# Editing a minibinder against a DUF5655 domain-containing protein

The target is a DUF5655 domain-containing protein from Bacillales: MKYSQREFSLELKELIKDTEQSFCAYNKVLLNEYGSIFTNINKKLVLELKKLGKDPFEPNFYSFVSVEIELDKITKVKIEVPIWKTKAYFKGIPLPQNIPGGQVFGKLITLEVAKDVMKEFIEDNSK

The starting design is a minibinder of 90 residues: MKPELIKLIVEESPDDLPKIILVKDVEEGEWHLILIAKNEESLEKIVEEVEKELDVEKLPDFERAGGRSEIADEVDPDEPYAIVVFRVKN

Co-folded model of the target and the binder:
Amino acid sequence: MKYSQREFSLELKELIKDTEQSFCAYNKVLLNEYGSIFTNINKKLVLELKKLGKDPFEPNFYSFVSVEIELDKITKVKIEVPIWKTKAYFKGIPLPQNIPGGQVFGKLITLEVAKDVMKEFIEDNSK
Amino acid sequence: MKPELIKLIVEESPDDLPKIILVKDVEEGEWHLILIAKNEESLEKIVEEVEKELDVEKLPDFERAGGRSEIADEVDPDEPYAIVVFRVKN
Repeated sequence: MKYSQREFSLELKELIKDTEQSFCAYNKVLLNEYGSIFTNINKKLVLELKKLGKDPFEPNFYSFVSVEIELDKITKVKIEVPIWKTKAYFKGIPLPQNIPGGQVFGKLITLEVAKDVMKEFIEDNSK
Repeated sequence: MKPELIKLIVEESPDDLPKIILVKDVEEGEWHLILIAKNEESLEKIVEEVEKELDVEKLPDFERAGGRSEIADEVDPDEPYAIVVFRVKN
């Protein structure tokens, strides 16, 4: 779901937070379901919610889930599942991450959209 | 792309094994292979073998420097390191 800067409200900030919390809850479900399966084959399943940036309404904010499988001490495979990501545009032109200004747009991905991709990745690597 | 195959290629080359990270951004849809070594010399040898054995495209420095989330937690900013990112072609 895409949001323009004028839609950046307290209600949207709460929706982002609630969405992040729903991913955190699902991470625990997946770890409970699959964690020991990976341990039994000498691998480690790691699920973390991570954030880049401090203000979700500033450009280049990125909250996401990292679904990681540590294959050994030096090797991992992972997917990154975005939750809330903002980008800046100047007069309709996308800005590099290093140039301030313009309008900010955000994209929200809900748990409903991302559930199957997360589970499928984990199952594909559990063999 | 199988991470095990990448490890085999890397192990044939190195005095110091790099960190190997195979990452997909679900929104972008493509796989990136990230190699993190202690120095440029070790990395260059491994890069030559990886490019020879795998269907990959080395990404330009500006993409590596552009705030990649998949790298941020994998390096110690107080330690020297060398890094390369490849796009994995199917």

The site centres on a target strand. In the starting design, binder Ile20, Leu22, Lys24 and Val26 form backbone hydrogen bonds along the target from Ile74 to Glu80. This stretch alternates charged side chains (Lys76, Lys78, Glu80) with hydrophobic ones (Val77, Ile79), and the binder's helices and loops add salt bridges around it.

All structures here are computed, and every gain, loss or lack of effect is likewise an estimate rather than a measurement. Each candidate carries edits to the binder and is compared with the running best.

## Leu22 to Ile and Glu74 to Gln

With Leu22 to Ile and Glu74 to Gln, predicted binding is far weaker. Binder Leu22, in the first strand, originally rests against target Val77, while binder Glu74, in the fourth helix, forms a salt bridge with target Lys76. Neutral Gln cannot keep that charge pair, which may matter, but the candidate has no reliable placement in which to check. The starting design remains the running best.

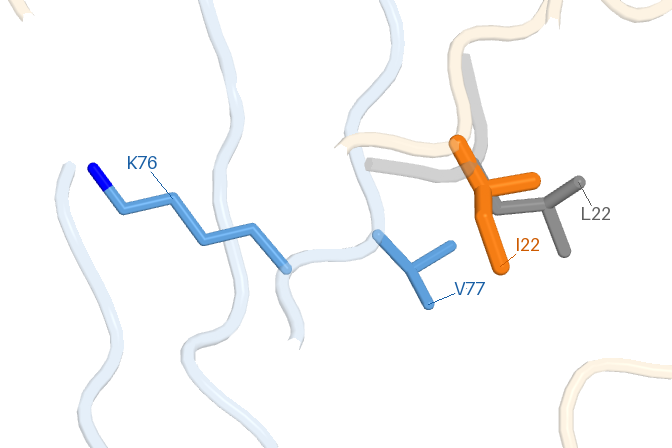
Leu22 to Ile beside target Lys76 and Val77, with the old side chain gray, the new one orange and target residues blue. Each close-up shows one of several predicted models, with close polar atoms joined by dashes; the description keeps to bonds found in a majority of the models.

## Asp25 to Phe and Val26 to Thr

The candidate with Asp25 to Phe and Val26 to Thr ranks far worse. Phe removes a negative charge near target Glu80, while Thr puts a hydroxyl on a loop residue that lay against target Ile79, Val81 and Val117. A polar group may suit that hydrophobic patch poorly, though no dependable complex emerges to show it.

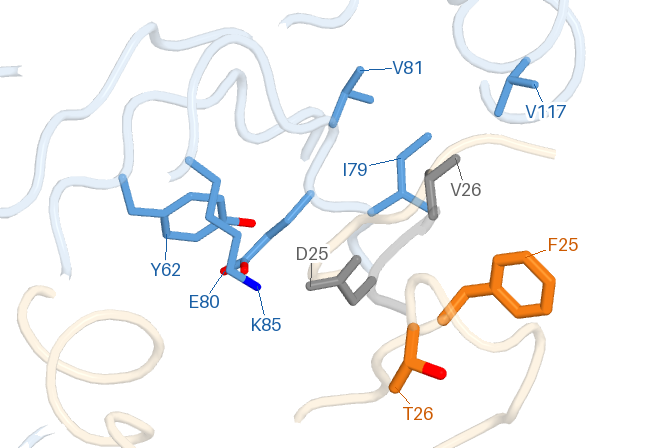
Asp25 to Phe and Val26 to Thr, laid onto the earlier pose near target Ile79, Glu80, Val81 and Val117.

## Leu22 to Val and Glu74 to Arg

Leu22 to Val and Glu74 to Arg are predicted to impair binding severely. Val offers a shorter side chain to target Val77, and Arg brings a positive charge where the binder had paired with target Lys76. Looser packing and repulsion are both plausible, but the new contacts cannot be established.

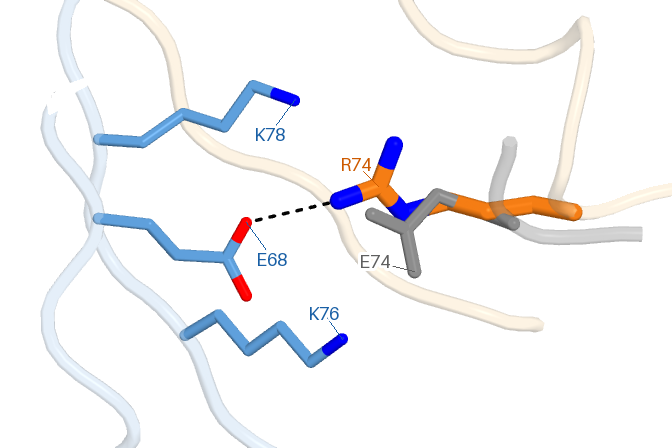
Glu74 to Arg with target Glu68, Lys76 and Lys78.

## Pro3 to Met, Ile20 to Phe and Glu74 to Trp

After Pro3 to Met, Ile20 to Phe and Glu74 to Trp, the modelled interface deteriorates sharply. Binder Pro3, in the first helix, had touched target Leu71, and binder Ile20 had lain against target Thr75. Every replacement is bulkier, and Trp also gives up the charge facing target Lys76. Crowding may contribute, although the binder's position is too uncertain to tell.

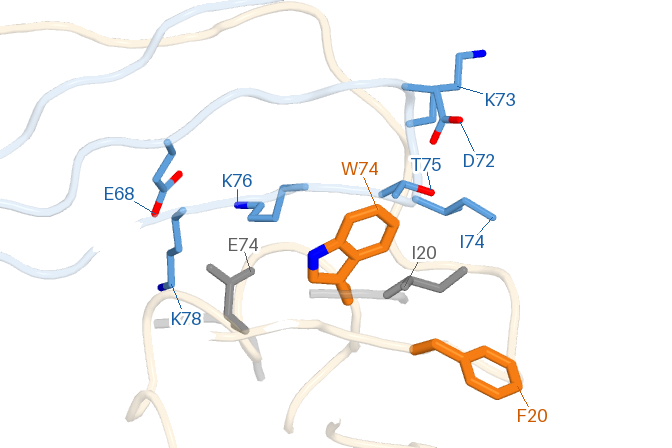
Ile20 to Phe and Glu74 to Trp, overlaid on the earlier pose near target Ile74, Thr75 and Lys76.

## Lys24 to Arg and Glu27 to Gln

Combining Lys24 to Arg with Glu27 to Gln gives much weaker predicted binding. Binder Lys24 had bonded through its backbone to target Lys78 and Glu80, which Arg could in principle also do. Gln cancels the loop charge that paired with target Lys107. Both edits look conservative, yet the candidate finds no convincing fit.

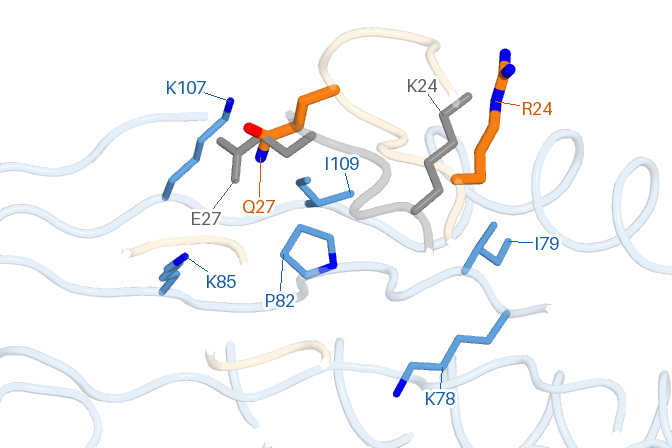
Lys24 to Arg and Glu27 to Gln with target Lys78, Ile79, Pro82 and Lys107.

## Val23 to Ile, Asp25 to His and Glu27 to Ser

Val23 to Ile, Asp25 to His and Glu27 to Ser together rank far worse. Ile enlarges a strand residue that touched target Lys78 and Glu80, His replaces an acid near that same Glu80, and Ser cannot form the salt bridge to target Lys107. Any relief of repulsion is apparently insufficient, and the binding geometry is unresolved.

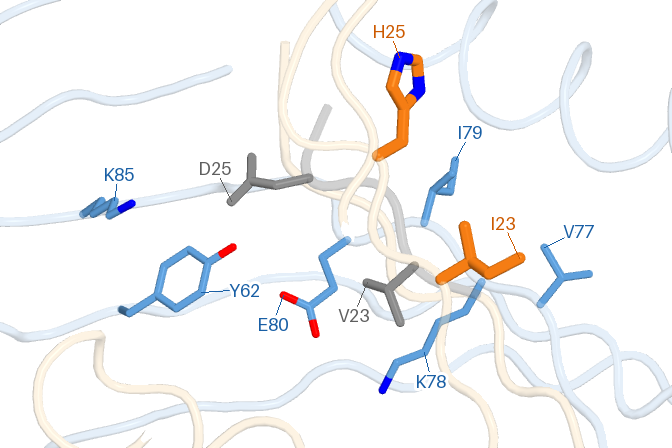
Val23 to Ile and Asp25 to His, placed on the earlier pose near target Tyr62, Lys78 and Glu80.

## Lys24 to Glu and Gly66 to Gln

With Lys24 to Glu and Gly66 to Gln, the modelled interface deteriorates greatly. The first edit reverses a charge on the pairing strand, near target Glu80. The second adds a side chain in the third helix, where the binder had no lasting contact. Electrostatics or the binder's own folding could be responsible, and no trustworthy structure distinguishes them.

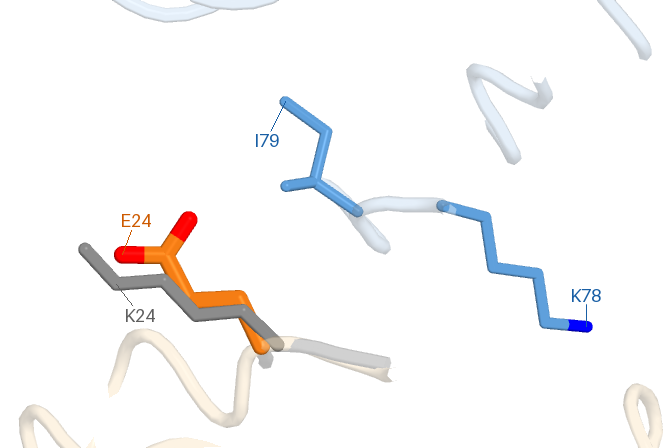
Lys24 to Glu, laid onto the earlier pose beside target Lys78 and Ile79.

## Glu4 to Lys, Gly67 to Ala and Glu74 to Gln

Glu4 to Lys, Gly67 to Ala and Glu74 to Gln make predicted binding far weaker. Binder Glu4 had only grazed target Lys43, as binder Gly67 had target Leu52. The candidate cannot be placed with confidence, but it removes acids near target Lys43 and Lys76, suggesting a poorer match of charges.

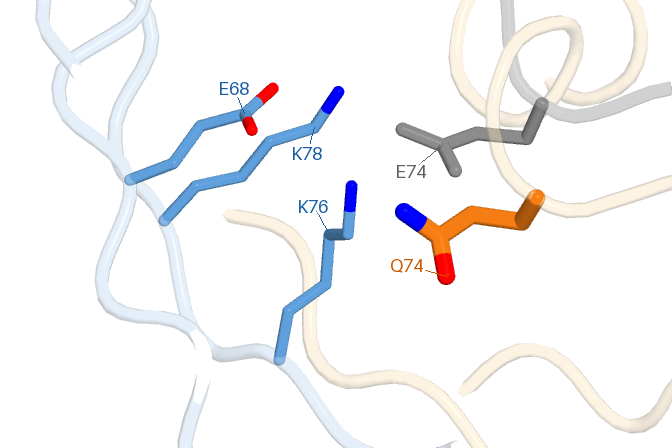
Glu74 to Gln, overlaid on the earlier pose with target Glu68, Lys76 and Lys78.

## Leu17 to Lys and Pro18 to Met

The candidate carrying Leu17 to Lys and Pro18 to Met ranks worse. In the loop before the pairing strand, binder Leu17 had leaned on target Ile74, which binder Pro18 only brushed. Lys is a less natural partner for that hydrophobic side chain, and losing Pro may loosen the loop. The bound arrangement is again uncertain.

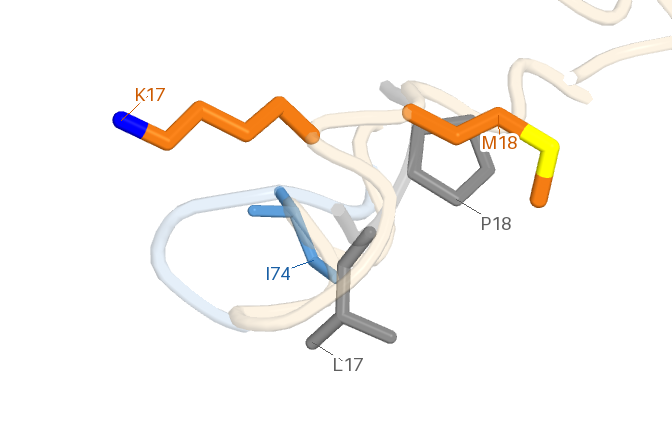
Leu17 to Lys and Pro18 to Met, placed on the earlier pose beside target Ile74.

## Lys19 to Phe, Ile20 to Thr and Ser69 to Tyr

Lys19 to Phe, Ile20 to Thr and Ser69 to Tyr are predicted to impair binding greatly. Binder Lys19 had scarcely reached target Ile74. Thr offers less hydrophobic surface to target Thr75, and Tyr puts a large ring where a small loop residue met target Phe64 and Glu80. Without a credible complex, these effects cannot be separated.

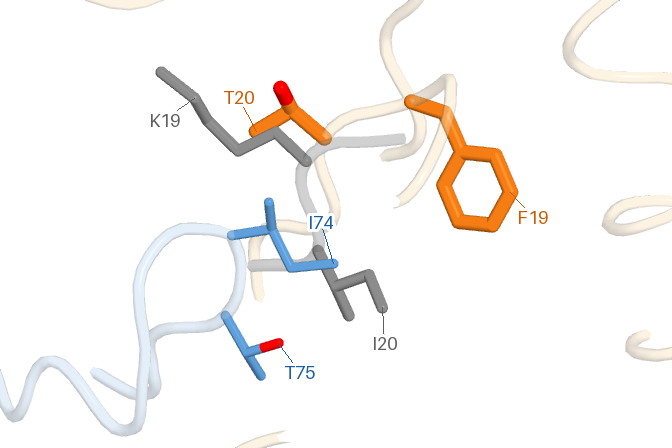
Lys19 to Phe and Ile20 to Thr, laid onto the earlier pose near target Ile74 and Thr75.

## Val26 to Ile, Asp73 to Ser and Glu74 to Asp

With Val26 to Ile, Asp73 to Ser and Glu74 to Asp, the candidate ranks far worse. Ile keeps a hydrophobic group facing target Ile79 and Val81. In the binder's fourth helix, however, Ser forfeits the salt bridge to target Lys50 and Asp shortens the reach toward target Lys76. Weaker charge pairing is a possible cause, though no reliable placement confirms it. The running best is still the starting design.

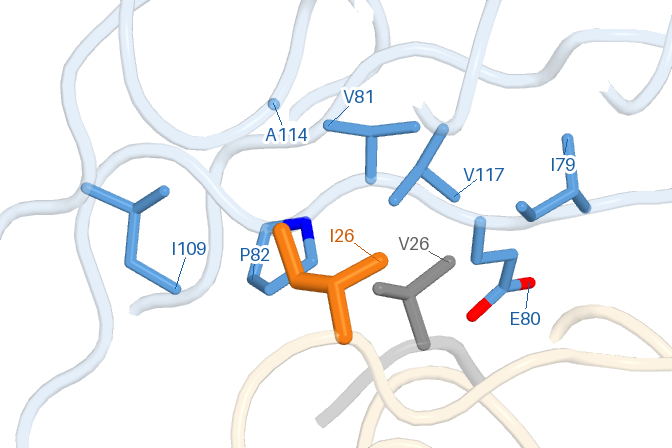
Val26 to Ile among target Ile79, Val81, Pro82, Ile109 and Val117.

## Asp16 to Pro and Glu70 to Pro

After Asp16 to Pro and Glu70 to Pro, the modelled interface improves. Binder Glu70, at the start of the fourth helix, had touched target Lys78 while sitting near the like charge of target Glu80. Pro70 makes no persistent contact here, and binder position 16 makes none before or after. Binder Ser69 loses its contacts with target Phe64 and Glu80, and binder Asp73 is no longer close to target Glu48.

New contacts therefore do not explain the gain. Less repulsion between acids may help, as may proline's stiffening of the backbone. Both edits are carried forward.

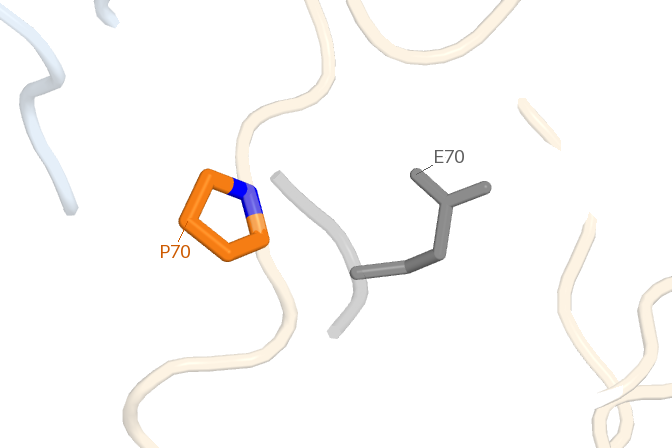
Glu70 to Pro, with the old binder laid onto the new pose and no target residue near enough to draw.

## Ser13 to Ala, Leu22 to Ile and Val26 to Tyr

Ser13 to Ala, Leu22 to Ile and Val26 to Tyr give stronger predicted binding. Binder Tyr26 keeps valine's packing against target Ile79, Val81 and Val117 and extends it to Pro82 and Ile109. Binder Ile22 preserves leucine's backbone pairing and contact with target Val77, while binder position 13 stays out of steady contact.

Elsewhere, binder Glu4 gains a salt bridge to target Lys43, and binder Lys7 and Lys24 reach target Thr75 and Phe121, respectively. Losses include the backbone hydrogen bonds from binder positions 24 and 26 to target Glu80. The ring's wider coverage of the hydrophobic patch plausibly outweighs these, although no edit is isolated. All three enter the running best.

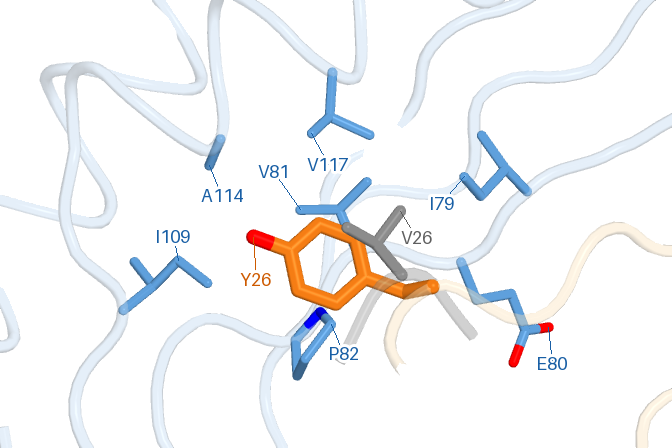
Val26 to Tyr among target Ile79, Val81, Pro82, Ile109 and Val117.

## Val23 to Leu and Tyr26 to Ala

Val23 to Leu and Tyr26 to Ala are predicted to impair binding. Binder Ala26 still touches target Ile79 and Val81 but falls short of Pro82, Ile109 and Val117. Binder Leu23 adds contact with target Glu80, and binder Glu27 with target Pro82. These additions seem not to compensate for the missing ring, and the running best is unchanged.

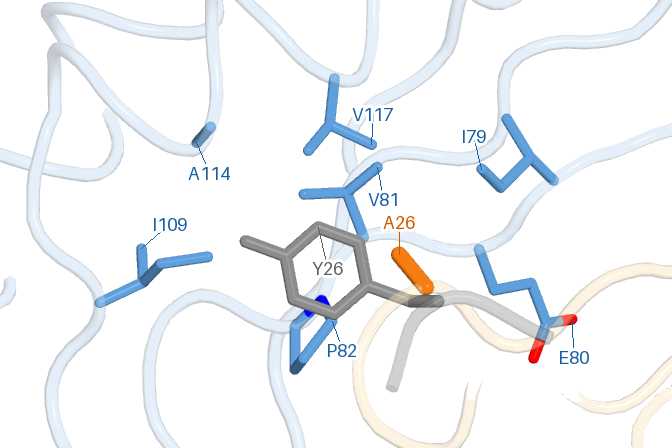
Tyr26 to Ala with target Ile79, Val81, Pro82, Ile109 and Val117.

## Val23 to Glu and Lys58 to Tyr

The candidate with Val23 to Glu and Lys58 to Tyr ranks better. Binder Glu23 lies against target Lys78, as valine did, but also brings a like charge near target Glu80. Binder position 58, in the third strand, has no stable target contact in either form, and a backbone hydrogen bond that binder Pro70 has meanwhile made to target Lys78 disappears.

The contacts do not account for the result. An acid beside target Lys78 could be favorable, but no salt bridge is seen. Both edits are kept.

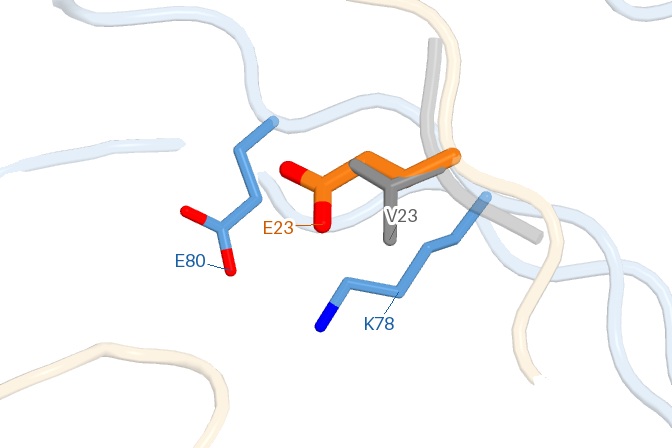
Val23 to Glu beside target Lys78 and Glu80.

## Tyr26 to Val and Ile71 to Gln

With Tyr26 to Val and Ile71 to Gln, predicted binding is weaker. Binder Val26 retains only target Ile79 from the patch that the ring covered. Binder position 71 has no steady target contact before or after, while binder Lys7 and Glu74 lose packing against target Leu71 and Lys76, respectively. The result again suggests that the ring matters, although Gln could also disturb the fourth helix. Neither edit is kept.

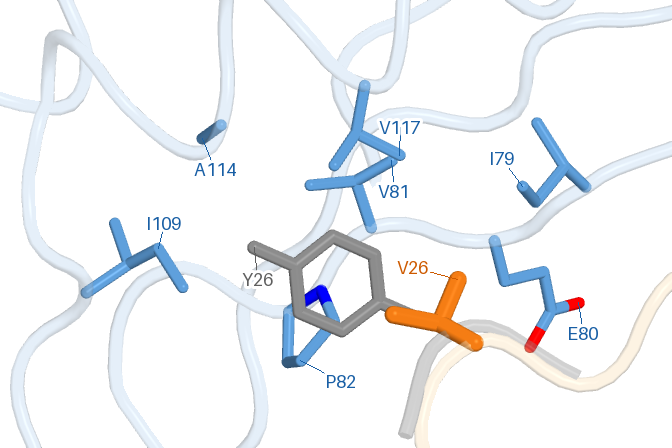
Tyr26 to Val with target Ile79, Val81, Pro82, Ile109 and Val117.

## The final design

The overall best combines Ser13 to Ala, Asp16 to Pro, Leu22 to Ile, Val23 to Glu, Val26 to Tyr, Lys58 to Tyr and Glu70 to Pro. It ranks far better than the starting design, and its interface is predicted with confidence.

Its sequence is: MKPELIKLIVEEAPDPLPKIIIEKDYEEGEWHLILIAKNEESLEKIVEEVEKELDVEYLPDFERAGGRSPIADEVDPDEPYAIVVFRVKN

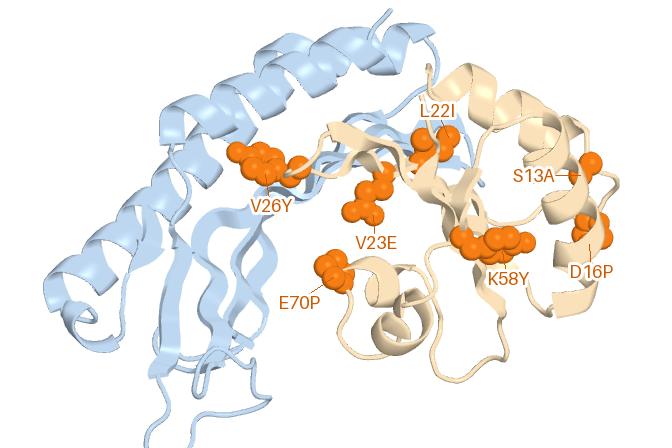
The whole final complex, with the target pale blue, the binder pale orange and side chains that differ from the start as orange spheres.

## What this target wants from a binder

The predictions favor a binder strand whose positions 20, 22 and 24 pair with the backbone of target Ile74, Lys76 and Lys78. Hydrophobic side chains support it: binder Leu17 meets target Ile74, binder Ile20 meets target Thr75, and binder Ile22 and Trp31 meet target Val77. At binder position 26, the favored designs carry a Tyr ring spanning target Ile79, Val81, Pro82, Ile109 and Val117.

Around this core, they keep acids at binder positions 4, 27, 73 and 74, facing target Lys43, Lys107, Lys50 and Lys76, respectively, and binder Lys7 facing target Asp72. They also accommodate Glu at binder position 23 and Pro at 16 and 70.

The predictions argue against trading binder Tyr26 for a small side chain, making its hydrophobic contacts polar, or removing or shortening the acids in its salt bridges. Because every candidate combines edits, these preferences remain inferences about the individual positions.